# Mutating a nanobody against a bacterial core-binding domain protein

The target was a bacterial core-binding (CB) domain-containing protein, and the sequence used may represent a single domain of it.

Target sequence: MKPTEDWIKDWRYGVDPNLEKSVSEGLIEIFKDFWLWANLDTKSKSTQQRYSAALHALGGYLIEQIGNSTIYSGTTQDFLAGYIDAGEGPLIYQDNEGWQNELDTVCRKLYKYLGSQC

The site considered here was built mostly from helices, together with neighbouring loops, and its surface mixed aromatic, small and charged side chains. The binder was a nanobody (VHH) of 118 residues.

Starting sequence: QLQLVESGGGLVQAGGSLRLSCTASGSVDAMGWFRQGPGKEREFVASILVKTGFTYYADSVKGRFTISRDNAKNTLYLQMNSLKSEDTAVYYCAASDHWNFPYRVDHWGKGTRVTVSS

Structure prediction before any mutation:
């Protein structure tokens, strides 16, 4: 369940396949390093599942933003940070507050990780 | 129109096991199961992404139910173990043309009834 390159197969939007692939590869690298930083391999299966589900959904959402006429600039890390810097993740689970709260929690920890890499 | 055909429902004693099947008539990006118990709202049970095999489970079924897919047969399975009376429901196969299942369900099956007797 931890982040792998196979997740990219789900993150196709199709508007700009080359950029989507490049950004997806960058996101997976960040998510793998975050997984190690947060020691997620040592956590319960339930915790690992919550983190993997949140990161997978976040990646899919971000790739769609590329295709929705969002101007992509800067590094993949800068792009990611811009969607999670307000103490929450993007609204993905609008009909499920519990899942959205889990996403937001993971995004806050991810944002802390990104700040630790400066 | 995509067709989803469920099978495998029936009567089973508490503590028993049952396996549901769902065959899709065409390609989809995600498949899963919902259920609706007597007098209850339809609820998510489990899902799988077709390309990656990434799975997600409702808390109420984690550790007891296993979702899987045979890609060659385009067939989804739900292995249900340690069944409880609370699992009594009509089980619906569902599918999506998007990775964000279950929040985007594009196709529904007719349902198959599971009754767990005490």
């Amino acid at each position: 369940m931890k982040p792998t390159e196979d997740w990219i197969k789900d993150w196709r939007y199709g508007v700009d396949p080359n950029l989507e692939k490049s950004v997806s590869e960058g996101l997976i690298e960040i998510f793998k390093d975050f997984w190690l930083w947060a020691n997620l391999d040592t956590k319960s299966k339930s915790t690992q599942q919550r983190y993997s589900a949140a990161l997978h959904a976040l990646g899919g959402y971000l790739i769609e933003q590329i295709g929705n006429s969002t101007i992509y600039s800067g590094t993949t890390q800068d792009f990611l940070a811009g969607y999670i810097d307000a103490g929450e993740g993007p609204l993905i689970y609008q009909d499920n507050e519990g899942w959205q709260n889990e996403l937001d929690t993971v995004c806050r920890k991810l944002y802390k990780y990104l700040g630790s890499q400066c | 129109q995509l067709q989803l055909v469920e099978s495998g429902g029936g009567l089973v004693q508490a503590g028993g096991s049952l396996r549901l099947s769902c065959t899709a008539s065409g390609s989809v990006d995600a498949m899963g199961w919902f259920r609706q118990g007597p007098g209850k709202e339809r609820e998510f049970v489990a899902s799988i992404l077709v390309k990656t095999g990434f799975t997600y489970y409702a808390d109420s079924v984690k550790g007891r139910f296993t979702i899987s897919r045979d890609n060659a047969k385009n067939t989804l399975y739900l292995q249900m173990n340690s069944l409880k009376s609370e699992d009594t429901a009509v089980y619906y196969c569902a599918a999506s043309d998007h990775w964000n299942f279950p929040y985007r369900v594009d196709h529904w099956g007719k349902g198959t009834r599971v009754t767990v007797s005490s």

All structures and effects on binding were computational predictions, not measurements. Residues are numbered sequentially along each chain, not by an antibody scheme. Each mutant was made from the best design so far, called the parent. The first parent, the starting design, could not be placed on the target with confidence.

## H98S and W99Y

The double mutation H98S/W99Y had a predicted consequence for complex formation: a loss. In CDR3, the nanobody's third complementarity-determining region, it exchanged a histidine for a small serine and a tryptophan for a smaller aromatic residue. Neither design had a reliable position on the target, so contacts could not explain the loss, and neither mutation could be blamed alone.

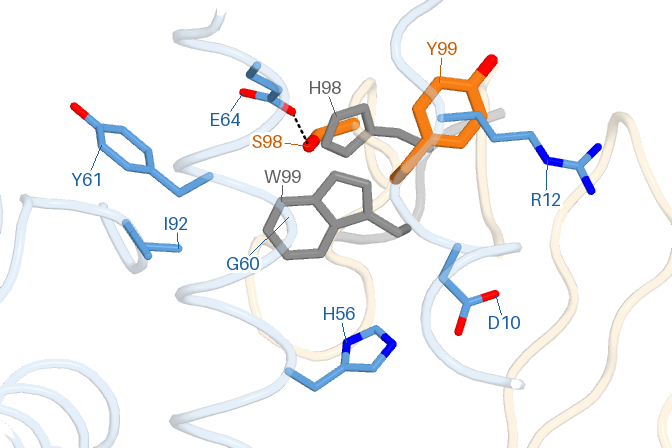
W99Y and H98S are shown with target H56, Y61, E64 and I92, with old side chains gray, new ones orange and target residues blue. These views use one predicted model apiece and draw its polar contacts as dashes; the discussion ignores those that don't recur across predictions.

## L49I

With L49I, the target was predicted to be held more weakly. This CDR2 mutation preserved size and hydrophobicity but moved the side chain's branch next to the backbone. Shape may therefore have mattered, although there was no dependable model of either complex to show how.

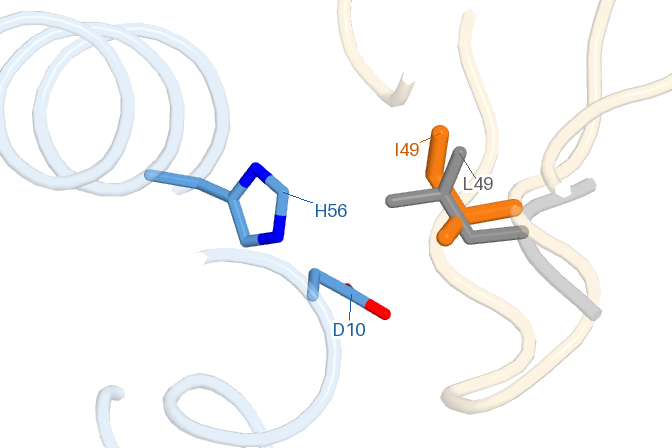
L49I is shown with target D10 and H56.

## W99Y and Y103D

The W99Y/Y103D mutant looked, in prediction, like a worse binder than the parent. It reduced the aromatic surface of CDR3 and added a negative charge. The binding geometry stayed uncertain, leaving the cause unresolved.

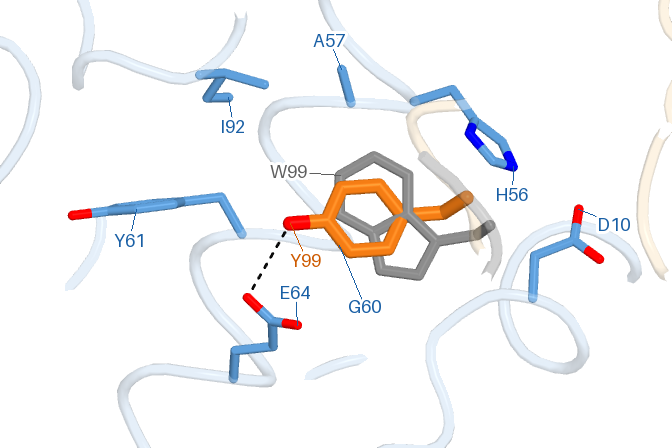
W99Y is shown with target A57, G60, Y61, E64 and I92.

## P102F

The P102F mutant was expected to bind about as well as the parent. Replacing a rigid CDR3 proline with a large aromatic residue offered more surface for packing, but no convincing arrangement of the complex emerged. The mutation was not kept.

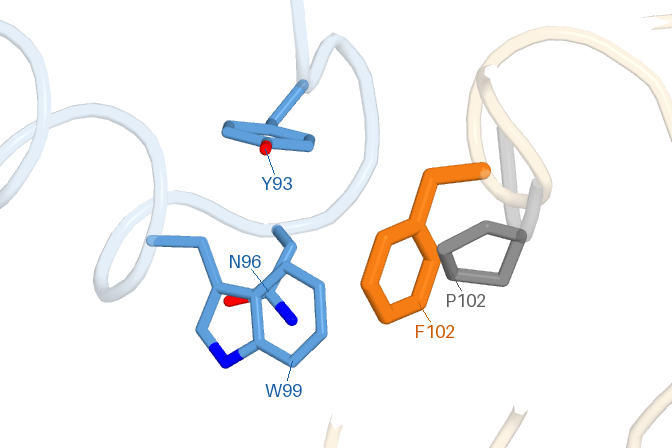
P102F is shown with target Y93, N96 and W99, with the old binder laid onto the new pose.

## P102G

For P102G, the computed effect on complex formation was essentially nil. Glycine frees the backbone where proline restrains it, yet the nanobody's placement remained unsettled. With two very different replacements making little difference here, the starting design remained the parent.

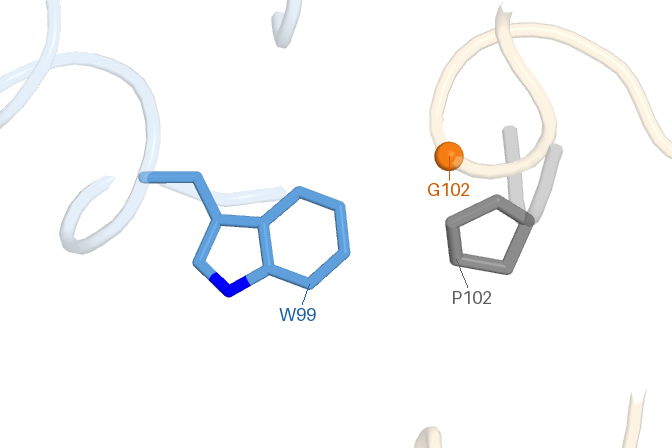
P102G is shown with target W99.

## T55Y and W99L

Had T55Y and W99L been adopted, the predicted hold on the target would have weakened. The pair added an aromatic ring to CDR2 and removed one from CDR3. Their effects could not be separated, and no trustworthy contacts were available to interpret them.

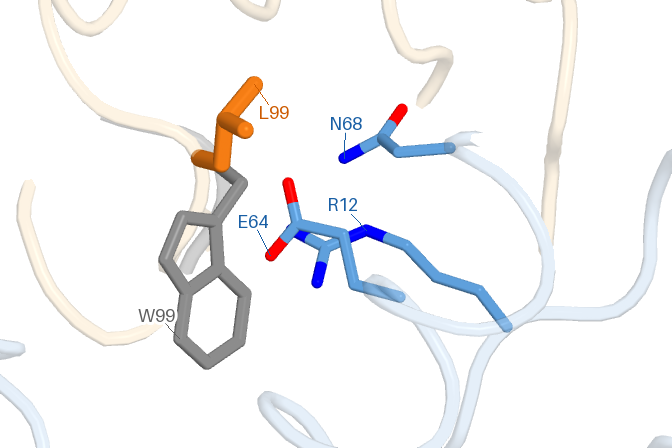
W99L is shown with target R12 and E64, with the old binder laid onto the new pose.

## L49F and Y103D

The L49F/Y103D mutant was modelled as a better binder than the parent, and the nanobody now took up a well-defined position. In CDR2, F49 packed against target D10 and H56. In CDR3, D103 lay against target Y93, although it also brought its negative charge close to that of target D95.

Phenylalanine offers a broader, flatter face than leucine, which plausibly suited the histidine ring, while a short aspartate may have fitted beside the target loop more easily than tyrosine. This comparison could not divide the credit. Both mutations were carried forward in the new parent.

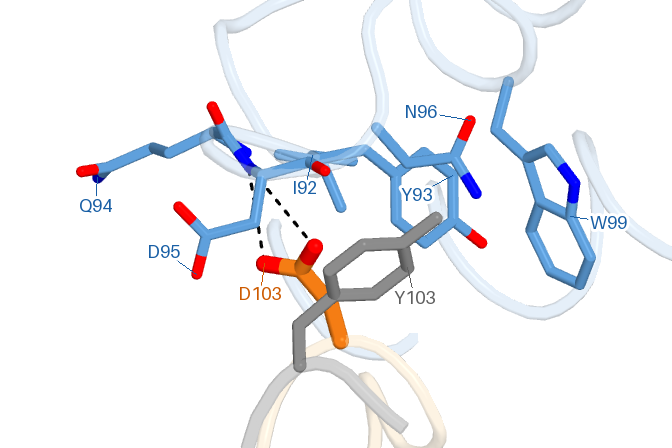
Y103D is shown with target Y93, Q94, D95 and W99.

## F54V and P102A

The F54V/P102A mutant was expected to bind less tightly than the parent. Binder F54, in CDR2, had rested against target W7, S52, A53 and H56, while binder P102 had met the ring of target W99. With both side chains trimmed, the complex was no longer well defined. Lost nonpolar packing was a likely cause, at either position or both.

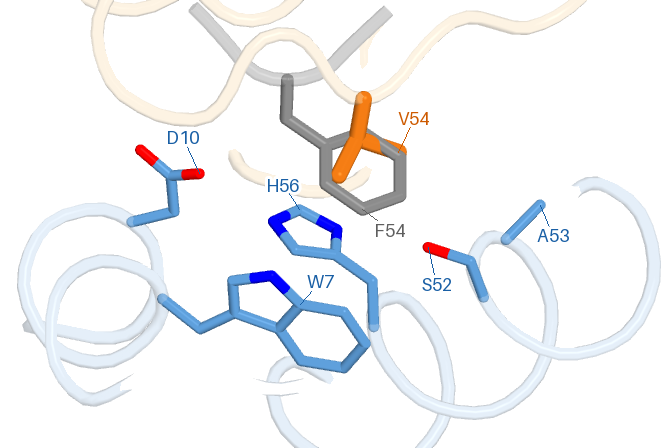
F54V is shown with target W7, S52, A53 and H56.

## F54Y

F54Y brought a predicted loss in complex formation. It added only a hydroxyl to the ring that had packed among target W7, S52, A53 and H56, yet the nanobody's placement became uncertain. A buried hydroxyl needs both room and a hydrogen-bond partner, and this patch may have failed to supply them.

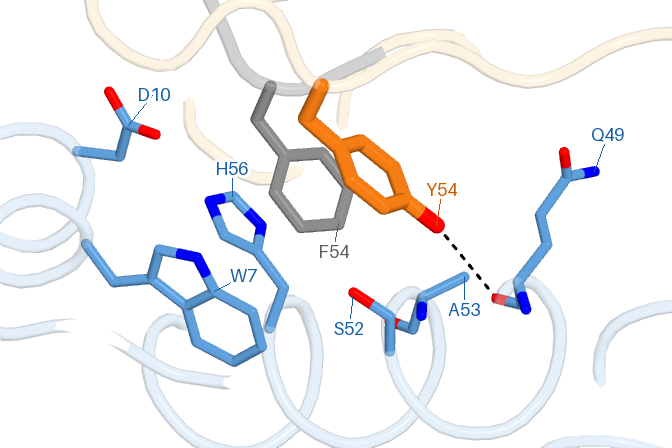
F54Y is shown with target W7, Q49, S52, A53 and H56.

## F54T and Y56I

With F54T and Y56I, the target was predicted to be held far more weakly. Both binder rings had touched target A53, with F54 also reaching target W7, S52 and H56, and Y56, at the end of CDR2, reaching target W99. The mutant had no reliable binding geometry. Its shorter, branched side chains probably could not cover the same surface, though their separate costs were unknown.

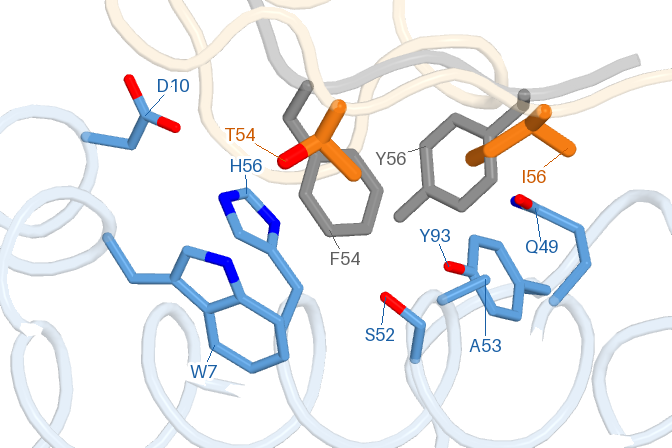
F54T and Y56I are shown with target W7, Q49, S52, A53 and H56.

## W99Y

The W99Y mutant looked, in prediction, like a better binder than the parent. Binder W99 had packed against target A57, G60, Y61, E64 and I92. Tyrosine gave up A57 but kept the rest, and the adjacent binder N100 gained a hydrogen bond to the backbone of target I92. The smaller ring may have let CDR3 settle against the target loop.

W99Y was carried forward. It had earlier appeared in two unfavourable double mutants of the starting design, a reminder that a losing pair does not establish the worth of either mutation in another background.

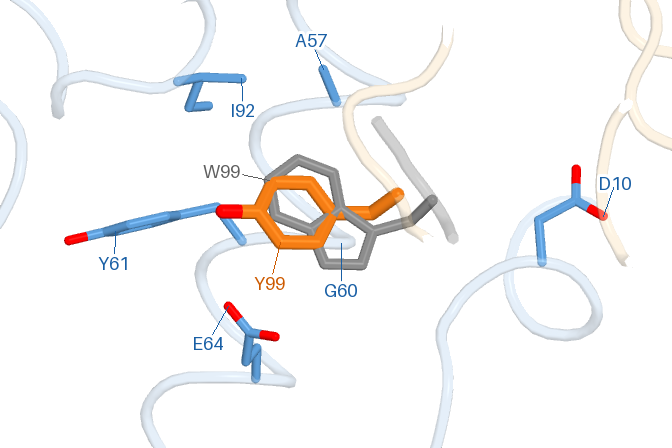
W99Y is shown with target A57, G60, Y61, E64 and I92.

## F49Q

The F49Q mutant was expected to bind far less tightly than the parent. The ring that had lain against target D10 and H56 became a flexible amide, and the nanobody could no longer be placed reliably. Although glutamine can in principle hydrogen-bond to such polar residues, a flat packing surface appeared to matter more.

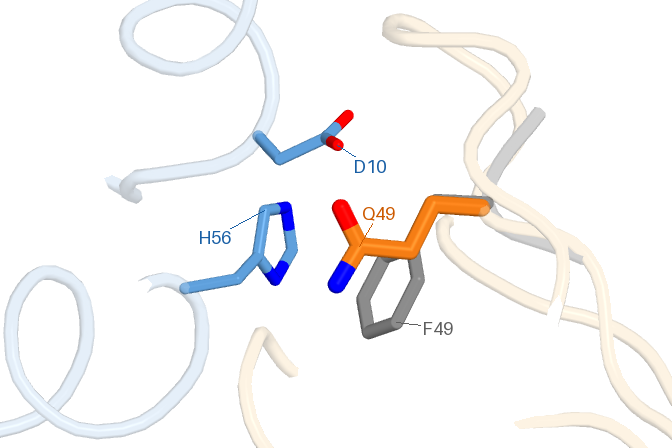
F49Q is shown with target D10 and H56, with the mutant laid onto the earlier design's pose.

## D103Y

For the reversion D103Y, the computed consequence for complex formation was a large loss. In this parent, binder D103 had packed against target Y93, D95 and W99 and hydrogen-bonded to the backbone of target Q94 and D95. Tyrosine kept the Y93 packing and made a hydrogen bond to Q94, but the backbone bonds disappeared.

The disturbance spread. Binder Y99 and N100 both lost contact with target I92, while binder K51 and D59 came near like charges on target R12 and E102, respectively. A carboxylate is a good acceptor for backbone NH groups, and this anchoring apparently outweighed any repulsion from target D95. The reversion isolated the value of D103 in this background.

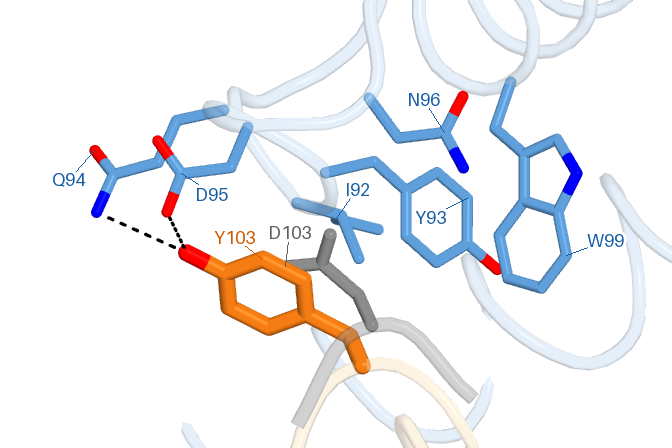
D103Y is shown with target I92, Y93, Q94, D95 and W99.

## Y56S

Had Y56S been adopted, the modelled hold on the target would have weakened. Binder Y56 had packed against target Q49 and A53, whereas serine only grazed A53. Binder K62 also switched its hydrogen bond from target S46 to Q49. Serine was probably too short to cover this helical surface, despite retaining a hydroxyl.

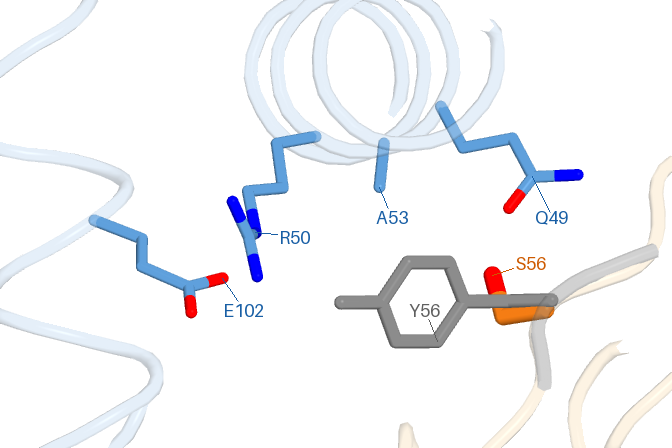
Y56S is shown with target Q49, R50, A53 and E102.

## Y99M

The Y99M mutant was modelled as a far worse binder than the parent. Binder Y99 had lain across target G60, Y61, E64 and I92, and with methionine the complex lost its defined arrangement. A glycine leaves a shallow hollow on a helix, which a flat ring may have filled better than a flexible hydrophobic chain.

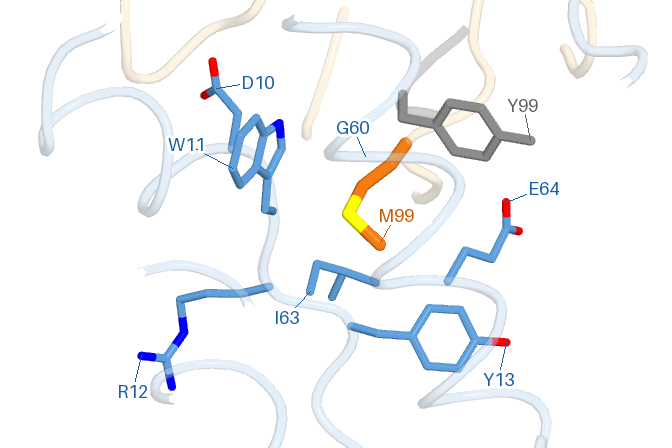
Y99M is shown with target W11, R12, G60 and E64.

## T52S

The T52S mutant was expected to bind far more tightly than the parent. Binder T52, in CDR2, had packed against target D6 and D10 and hydrogen-bonded to D10. Serine kept that bond and the D6 packing, gave up the packing on D10, and added a hydrogen bond from its own backbone to D10.

Removing threonine's methyl group may have allowed the main chain to turn toward the carboxylate while leaving the hydroxyl available. T52S was carried forward.

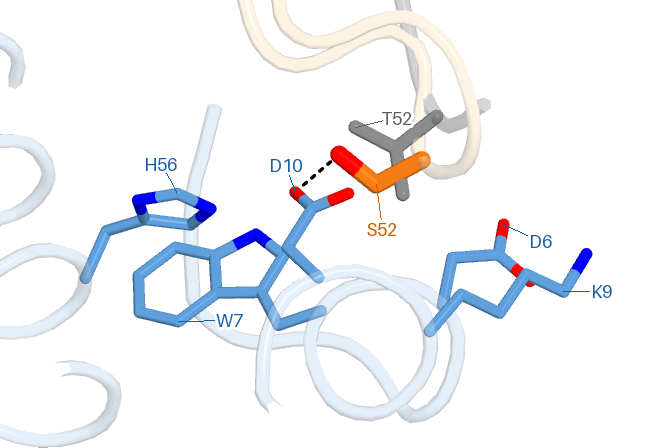
T52S is shown with target D6, W7, K9 and D10.

## F54L

F54L made little predicted difference to complex formation. Leucine retained contact with target W7 and H56 but lost the ring's contacts with target M1, S52 and A53. Meanwhile, binder Y56 gained packing on target S52 and hydrogen bonds to its side chain and backbone, which may have compensated. A sizeable nonpolar residue thus seemed sufficient at position 54, but the parent kept phenylalanine.

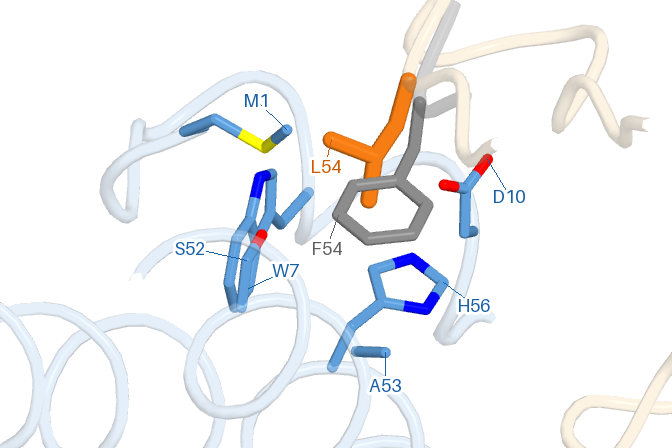
F54L is shown with target M1, W7, S52, A53 and H56.

## F54R and Y99Q

With F54R and Y99Q, the target was predicted to be held far more weakly. Arginine introduced a charge where the binder had packed around target W7 and H56, and glutamine removed the ring lying over target G60 and Y61. No dependable complex remained. Either mutation could have disrupted a packing patch, and neither was tested alone.

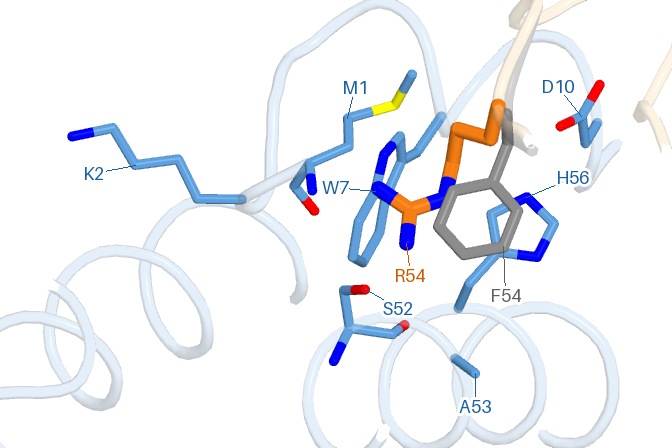
F54R is shown with target W7, S52, A53 and H56, with the mutant laid onto the earlier design's pose.

## L49F, T52S, W99Y and Y103D together

The best design overall carried L49F, T52S, W99Y and Y103D. It was predicted to bind far better than the starting design, and its interface was modelled with confidence.

Final sequence: QLQLVESGGGLVQAGGSLRLSCTASGSVDAMGWFRQGPGKEREFVASIFVKSGFTYYADSVKGRFTISRDNAKNTLYLQMNSLKSEDTAVYYCAASDHYNFPDRVDHWGKGTRVTVSS

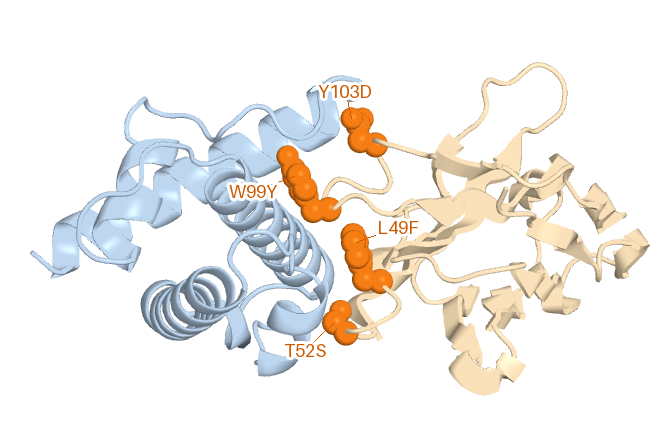
The whole final complex is shown with the target pale blue, the binder pale orange and the side chains changed by L49F, T52S, W99Y and Y103D as orange spheres.

## What this target wanted from a binder

In and around CDR2, the predictions favoured broad packing surfaces beside a small hydrogen-bonding residue. Binder F49 covered target D10 and H56, phenylalanine or leucine at position 54 met target W7 and H56, and binder Y56 reached target Q49 and A53. At binder position 52, serine was strongly preferred to threonine and engaged target D10 through both side chain and backbone.

In CDR3, they favoured tyrosine at position 99, over target G60 and Y61, and aspartate at 103, bonded to the backbone of target Q94 and D95. In support, binder H98 hydrogen-bonded to target E64 and binder N100 to the backbone of target I92, while binder P102 and the framework residue F44 packed against target W99.

The predictions argued against glutamine or isoleucine at binder position 49, tyrosine at 54, serine at 56, methionine at 99 and a return to tyrosine at 103. Small or charged residues at 54 also fared poorly, although they were tried only in double mutants. Overall, the favoured binder laid well-fitted rings or sizeable nonpolar side chains on the target's helices and used short polar ones at target D10 and along the Q94–D95 backbone.